Designing a nanobody against a Micrococcales cupin

The binder, a nanobody, covers a patch of strand surface on a cupin from Micrococcales, where valines, threonines and a methionine lie among arginines. All structures and binding changes here come from a computational model, and none is measured.

Target: MIRPETVGPTLYTRPARSGPVDRFEPGDALVRTLIDTDRFEVGIWEALPGESFWVDEHELDEFQYVISGEATVVLPNDRTAMVARAGEVVYMPAGTAHQTMNRGAEPLRVLYCAPPNAIAT

Starting nanobody: QVQLQESGGGSVQAGGSLRLSCVASGSTDSIYAVDWYRQAPGKQRELVAGISSAGGTQYGDFVKGRFTISRDNAKNTVYLQMDSLKPEDTAVYYCAALAFIGPGILEEYWGHGTQVTVSS

Folding the sequences together gives this model.
């Protein structure tokens, strides 16, 4: 039996500002998915001051690289927070509940690499 | 700095209802989450309900759908609607806020508590 739609990894490029964006609720940040595979997802999270991503937790690791602006990352179960600025990386080990927020004065853009289907959950 | 004031406590018969209010003042824009806790004599303080600035809610297992937390941002007030009250709900109920005091720094603020007494 042949599966013509089943393909291995294909080399491609994609502009970081391309494609439709997702907004899940009013006041939520925008998400642009750039790479979506069965092994990981890469995208751009964009937030104006006062916007945030939802609280997320998943069984595989995530990292976030701050492209511009200032990210406030809350660890709700630990009742702590941290700040990441442009050029810094935040690592979220598997099982770590986290929420990334823009509590700064400027637009925030973050590149994320997360488990597959992270946005669909 | 954040200040919290609880109100709405009192005595009711089992099966009755009460609505608690937690009014926040001061640096209210810095609040990340507001929680209700309770403490009965001789027991540890336990989480009743919580609501985050994004609207996410959580409840203690013992609530079992009887209590509902909600927020009115215009009044800087968080409510706890308590229905189907039982004698074991008798406790002092505290409002607590988790708020930013600086970049990436959270601190917890507590109200003085309000007594809830449920009679058989």
């Amino acid at each position: 039996m042949i599966r013509p739609e089943t393909v291995g990894p294909t080399l491609y490029t994609r502009p970081a500002r391309s494609g439709p964006v997702d907004r899940f609720e009013p006041g939520d940040a925008l998400v642009r998915t750039l790479i979506d595979t069965d092994r990981f997802e890469v995208g751009i999270w964009e937030a104006l001051p006062g916007e945030s991503f939802w609280v997320d937790e998943h069984e595989l690791d995530e990292f976030q690289y701050v492209i511009s602006g200032e990210a406030t990352v809350v660890l709700p179960n630990d009742r702590t927070a941290m700040v990441a600025r442009a050029g810094e990386v935040v690592y979220m080990p598997a099982g770590t509940a986290h929420q990334t927020m823009n509590r700064g004065a400027e637009p925030l853009r973050v590149l994320y690499c997360a488990p597959p289907n992270a946005i669909a959950t | 700095q954040v200040q919290l004031q609880e109100s709405g406590g009192g005595s009711v018969q089992a099966g009755g209802s009460l609505r608690l209010s937690c009014v926040a003042s001061g640096s209210t824009d810095s609040i990340y989450a507001v929680d209700w806790y309770r403490q009965a004599p001789g027991k540890q303080r336990e989480l009743v309900a919580g609501i985050s600035s994004a609207g996410g809610t959580q409840y203690g297992d013992f609530v079992k759908g009887r209590f509902t937390i909600s927020r009115d941002n215009a009044k800087n007030t968080v409510y706890l609607q308590m229905d189907s009250l039982k004698p074991e709900d008798t406790a002092v109920y505290y409002c607590a806020a988790l708020a930013f005091i600086g970049p990436g720094i959270l601190e917890e603020y507590w109200g003085h508590g309000t007594q809830v007494t449920v009679s058989s």

Residues are numbered sequentially along each chain, without an antibody scheme. At the start, the binder's CDR1 and CDR3 loops make the contacts: Tyr32 and Phe100 share the target's Val74, while Asp35, Leu98 and Glu108 gather around its Arg79. Each mutant is compared with the parent, the best design so far.

Mutant 1. I51S changes a CDR2 residue with no steady target contact, and P103L replaces a CDR3 proline that grazes the target's Val83. The variant is predicted to bind more avidly than the parent, and both edits carry forward. Ser51 makes no steady contact either, but Leu103 packs on the target's Glu70, Val83 and Arg103. Its backbone hydrogen-bonds to the target's Thr72 and Arg103, and the binder's Gly102 also bonds to that arginine. Leucine's reach and free backbone NH plausibly help, though neither edit is tested alone.

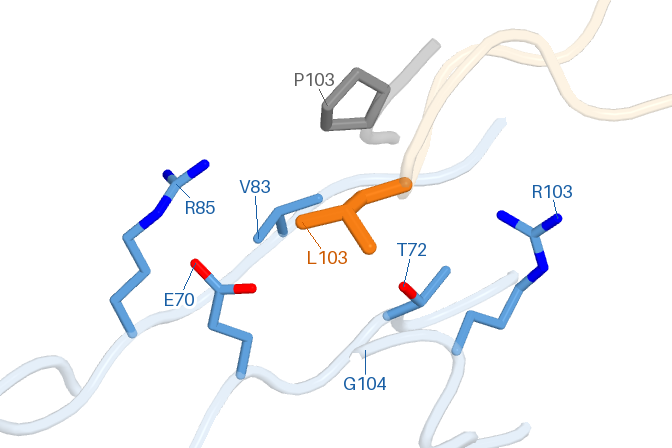
P103L, with the old side chain gray, the new one orange, and target residues including Glu70, Thr72, Val83 and Arg103 blue. Here and below, any dashes link polar atoms that lie close in one sampled model; the text counts only contacts that most of the models share.

Mutant 2. F100M and L106V alter two CDR3 residues: Phe100 rests on the target's Thr72, Val74, Met101 and Arg103, and Leu106 on its Thr80 and Ala81. Swap in both and the binder is predicted to end up much weaker, so the parent stays. The model cannot place this mutant reliably, leaving no contacts to explain the loss or divide the blame.

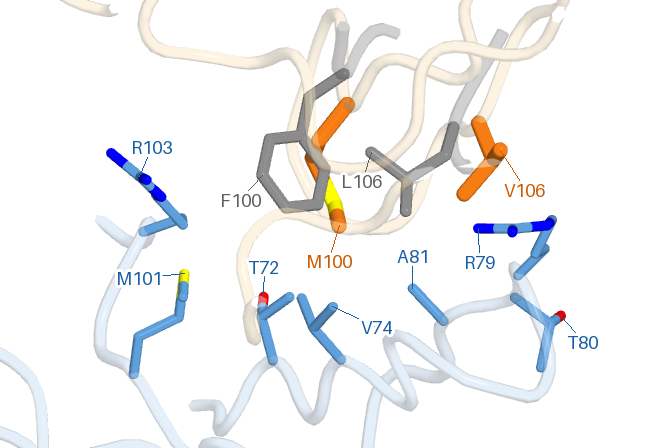
F100M and L106V near the target's Val74, Thr80, Ala81 and Met101.

Mutant 3. F100R changes the same phenylalanine, while L103P removes the leucine lying on the target's Glu70, Val83 and Arg103. In terms of predicted binding, the pair is a large step backward and is dropped. No convincing pose emerges. Arginine may be unwelcome beside the target's Arg103, and proline lacks a backbone NH, so either could contribute.

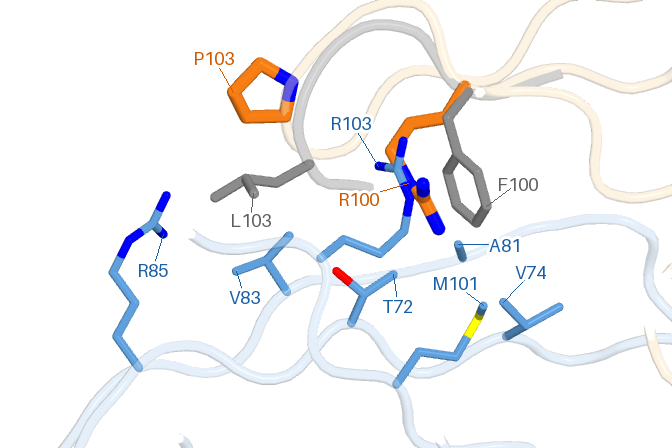
F100R and L103P laid onto the parent's pose, near the target's Val74, Val83 and Arg103.

Mutant 4. Y32I replaces the CDR1 tyrosine that packs on the target's Val74 and Met101 and hydrogen-bonds to its Gln99. Per the model, the edit probably boosts affinity, and it joins the parent. Ile32 packs on the target's Val74 and Arg79, the binder's Ala33 also meets Arg79, and its Ser52 reaches the target's Pro76 and Asn77. The smaller side chain seems to let CDR1 and CDR2 settle closer, outweighing the loss of the Glu108 salt bridge and of Leu103's backbone bond to the target's Arg103.

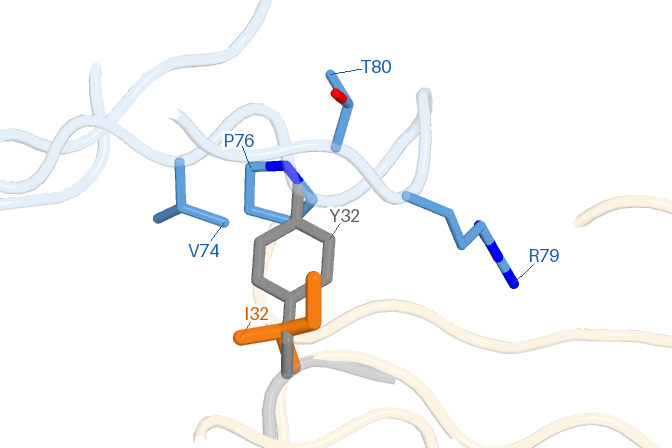
Y32I, with the old binder laid onto the new pose, near the target's Val74, Pro76 and Arg79.

Mutant 5. L103D puts an acid in place of the leucine that covers the target's Glu70, Val83 and Arg103. This variant is expected to bind far less avidly than the parent and is discarded. Its pose is too uncertain to read, but aspartate would give up nonpolar packing and bring a negative charge near Glu70.

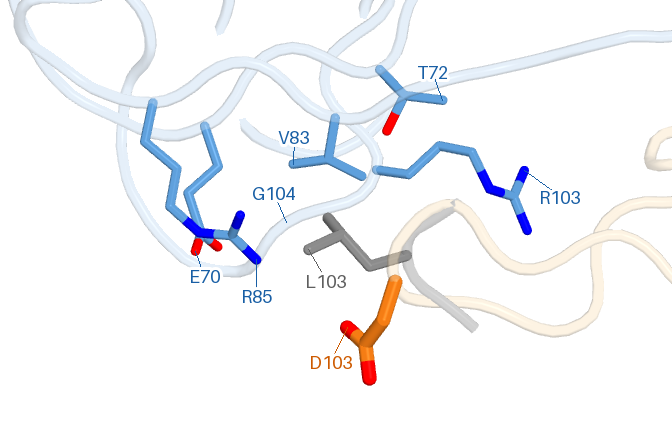
L103D laid onto the parent's pose, near the target's Glu70, Val83 and Arg103.

Mutant 6. G104Y adds a ring to a CDR3 glycine that just brushes the target's Thr72, Ala81 and Val83. With tyrosine there, the modelled binder is weaker, and glycine stays. The nanobody docks differently, with Tyr104 against the target's Val55 and Pro76, which suggests that the original pose has no room for the ring.

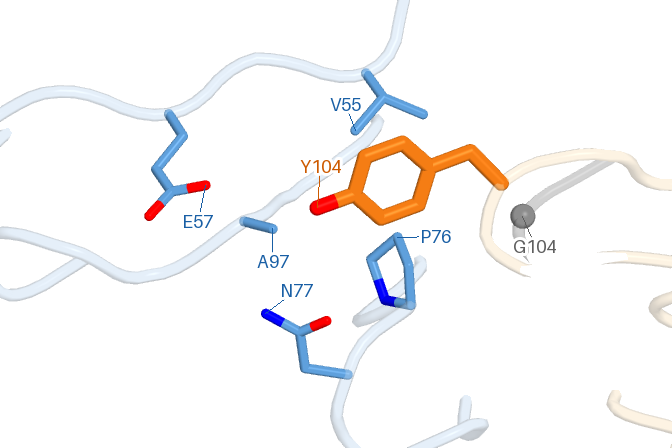
G104Y, with the old binder laid onto the new pose, near the target's Val55 and Pro76.

Mutant 7. S53G trims a CDR2 serine in glancing contact with the target's Pro76, and L103S replaces the leucine on its Glu70, Val83 and Arg103. For computed binding, this is a major setback, and neither edit is kept. Gly53 still skims Pro76. Ser103 hydrogen-bonds to the target's Glu70 and keeps contact with its Thr72 and Arg103, but leaves Val83. The binder's Gly56 also loses a backbone bond to the target's Asn77. A new polar bond may be poor payment for lost packing, though a looser CDR2 could matter too.

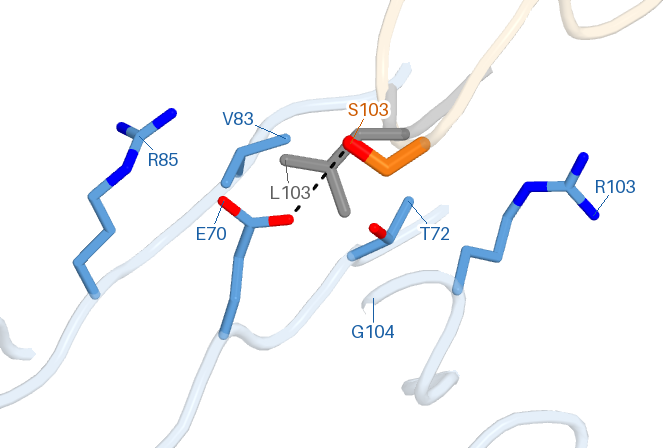
L103S beside the target's Glu70, Thr72, Val83 and Arg103.

Mutant 8. A54G removes a CDR2 methyl group that sits on the target's Pro76, while L103P again takes leucine away from its Glu70, Val83 and Arg103. The model suggests that the pair sharply lowers affinity, so the parent stands. In a changed pose, Gly54 makes backbone bonds to the target's Thr80 and Ala81, and Pro103 has no lasting contact. Giving up two separate packing points may unseat the binder.

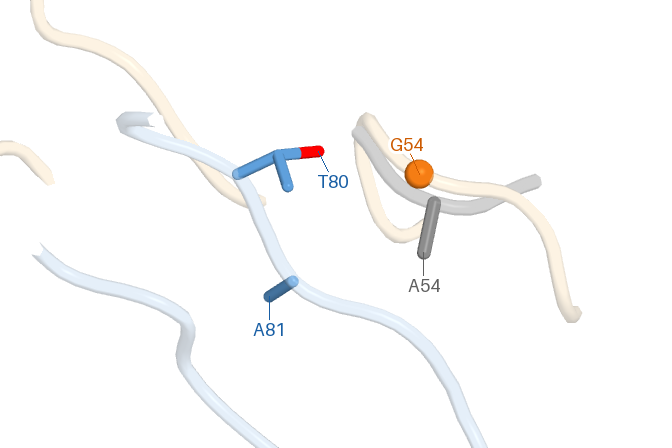
A54G, with the old binder laid onto the new pose, near the target's Thr80 and Ala81.

Mutant 9. G56N changes the CDR2 glycine whose backbone hydrogen-bonds to the target's Asn77. The variant is predicted to bind less tightly than the parent and is set aside. Asn56 leans on Asn77, but the bond is gone, perhaps because it needs a backbone shape or close approach that glycine best allows.

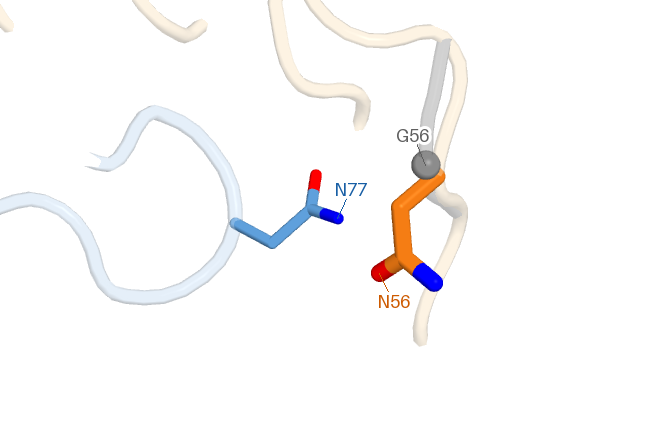
G56N next to the target's Asn77.

Mutant 10. F100R, now alone, replaces the ring that spans the target's Thr72, Val74, Ala81, Met101 and Arg103. Make this swap and the predicted binder is far weaker, so phenylalanine remains. No dependable pose is found. This edit is therefore enough to cause a large loss, presumably by putting a long, positive side chain on a partly nonpolar patch beside another arginine.

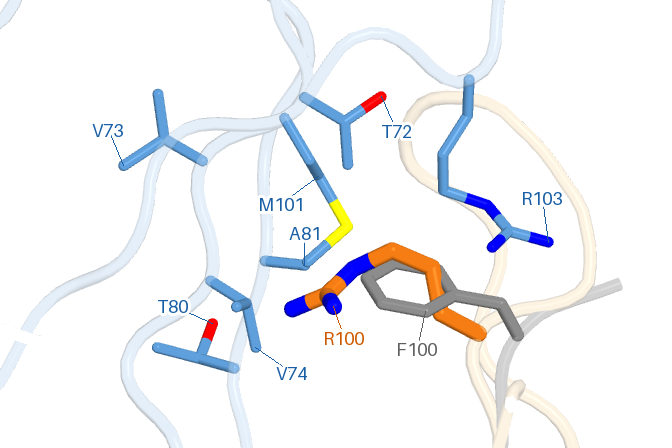
F100R laid onto the parent's pose, near the target's Val74, Met101 and Arg103.

Mutant 11. F100A cuts that same ring, with its broad footprint around the target's Val74, down to a methyl group. In terms of predicted binding, it is an improvement and becomes the parent. Ala100 packs on the target's Met101 and bonds through its backbone to Arg103. The binder's Ser30 also bonds to that arginine, and Ile32 reaches the target's Pro76. Backbone bonds from the binder's Gly102 and Leu103 disappear, while its Gly104 gains one to the target's Thr72. A small residue apparently lets the loops reseat, which neither long replacement would be expected to allow.

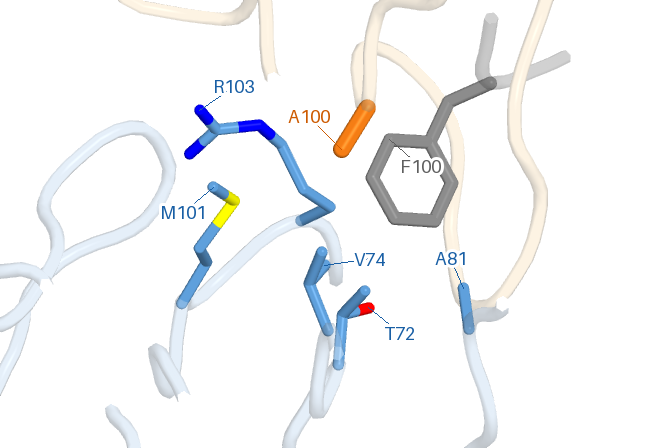
F100A near the target's Thr72, Val74, Met101 and Arg103.

Mutant 12. S52A removes the hydroxyl from a CDR2 serine that packs on the target's Pro76 and hydrogen-bonds to its Asn77. According to the model, affinity probably falls, and serine is retained. Ala52 touches both residues but makes no hydrogen bond, the likely source of the loss.

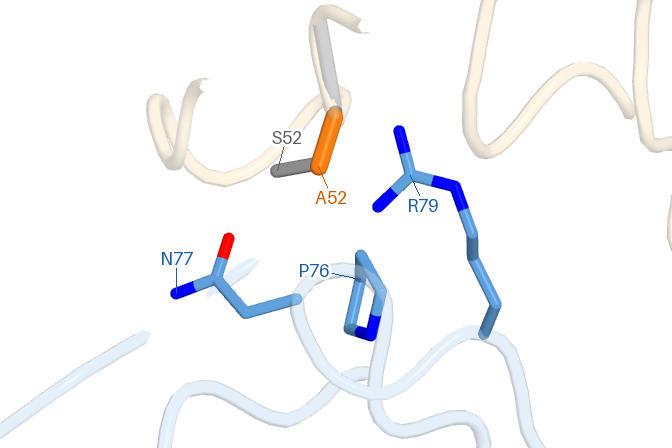
S52A beside the target's Pro76 and Asn77.

Mutant 13. G102S changes a CDR3 glycine that only skims the target's Thr72 and Arg103. The variant is expected to bind about as well as the parent, which stays. Serine makes the same faint contacts, so its hydroxyl seems to find no useful partner.

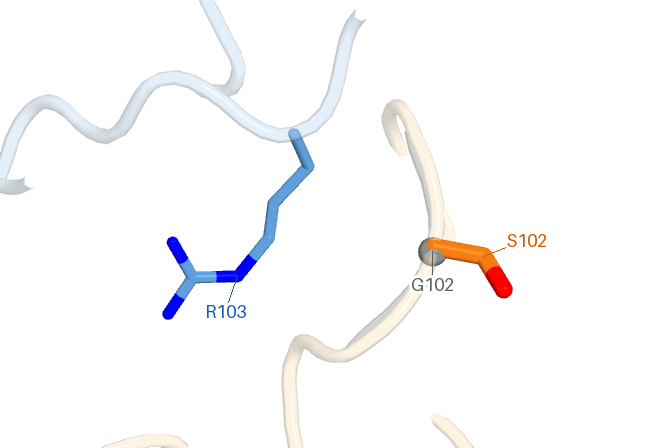
G102S near the target's Arg103.

Mutant 14. S51T adds a methyl group to a CDR2 serine now in marginal contact with the target's Arg79. With threonine swapped in, the modelled binder behaves much like the parent, and the edit is not adopted. Thr51 is just as peripheral, which probably explains the indifference.

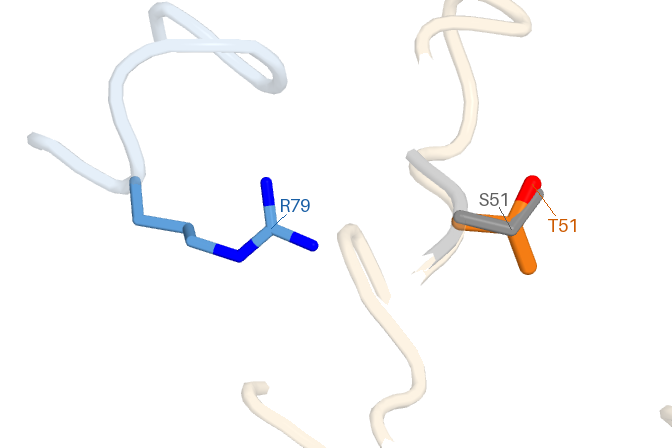
S51T near the target's Arg79.

Mutant 15. G102I puts a branched, nonpolar side chain on the glycine bordering the target's Thr72 and Arg103. For predicted binding, this is neither a gain nor a loss, and glycine stays. Ile102 merely brushes the target's Arg103. Together with the serine result, this suggests a side chain pointing mostly away from the target.

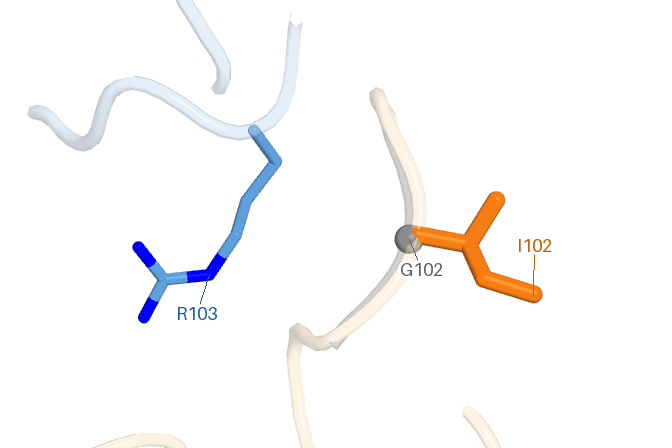
G102I near the target's Arg103.

Mutant 16. L106P replaces the CDR3 leucine lying across the target's Arg79, Thr80 and Ala81. Per the model, it probably lowers affinity, so leucine is kept. Pro106 holds Thr80 and Ala81 but misses Arg79. The binder's Ile32 also leaves the target's Pro76, and its Gly104 loses the bond to Thr72. Proline's short reach and rigid backbone may both disturb the fit.

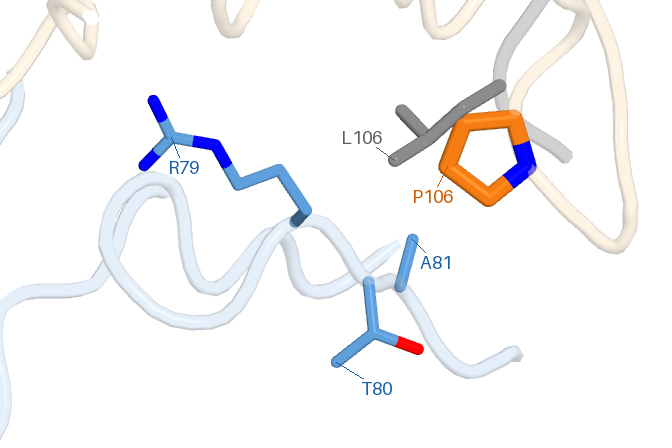
L106P against the target's Arg79, Thr80 and Ala81.

Mutant 17. G56D puts an acid at the glycine whose backbone bonds to the target's Asn77. The variant is expected to bind far less avidly than the parent and is rejected. The model settles on no trustworthy pose. As with asparagine, a side chain probably disrupts the close backbone contact, and the charge may add a further cost.

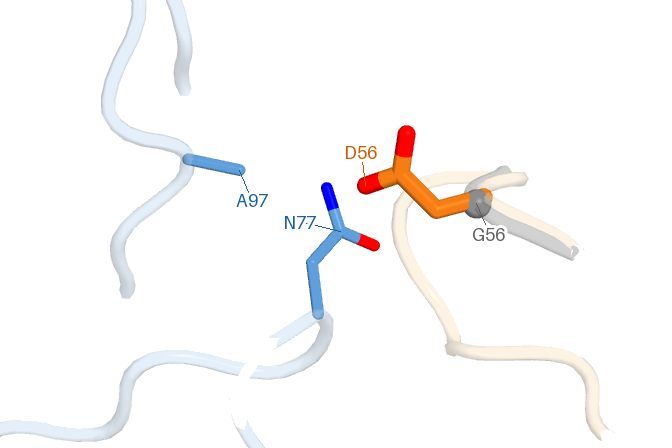
G56D laid onto the parent's pose, near the target's Asn77 and Ala97.

The best design is mutant 11, carrying Y32I, I51S, F100A and P103L. It is predicted to bind far better than the starting nanobody, although the model is only moderately confident of its interface.

Final nanobody: QVQLQESGGGSVQAGGSLRLSCVASGSTDSIIAVDWYRQAPGKQRELVAGSSSAGGTQYGDFVKGRFTISRDNAKNTVYLQMDSLKPEDTAVYYCAALAAIGLGILEEYWGHGTQVTVSS

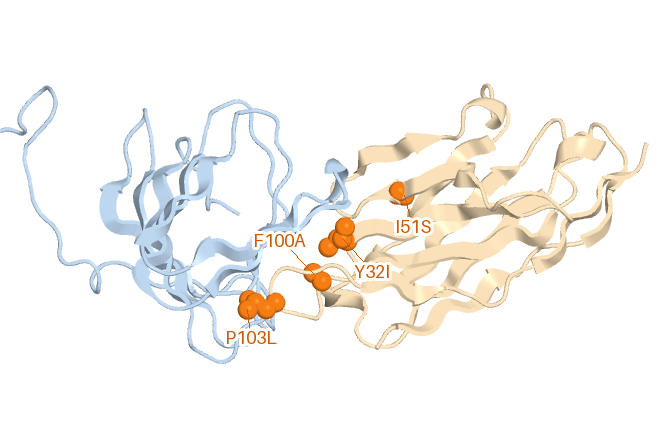
The final complex, with the target pale blue, the binder pale orange and the side chains that differ from the start as orange spheres.

Against this target, the predictions favor modest nonpolar side chains and close backbone contacts. They prefer isoleucine at binder position 32, over the target's Val74, Pro76 and Arg79, and alanine at 100, against Met101, to the original aromatic rings. They favor leucine at 103, on the target's Glu70, Val83 and Arg103, and at 106, across Arg79 to Ala81. In CDR2, they favor serine at 52 and glycine at 56 for hydrogen bonds to the target's Asn77. The binder's Asp35 keeps its salt bridge to the target's Arg79, with Ala33 and Leu98 packed alongside, though none of the three is varied. Positions 51 and 102 appear tolerant of the residues tried. The predictions argue against arginine at 100, aspartate at 103, asparagine or aspartate at 56, a bulky ring in place of glycine at 104, and proline at 106 and probably at 103.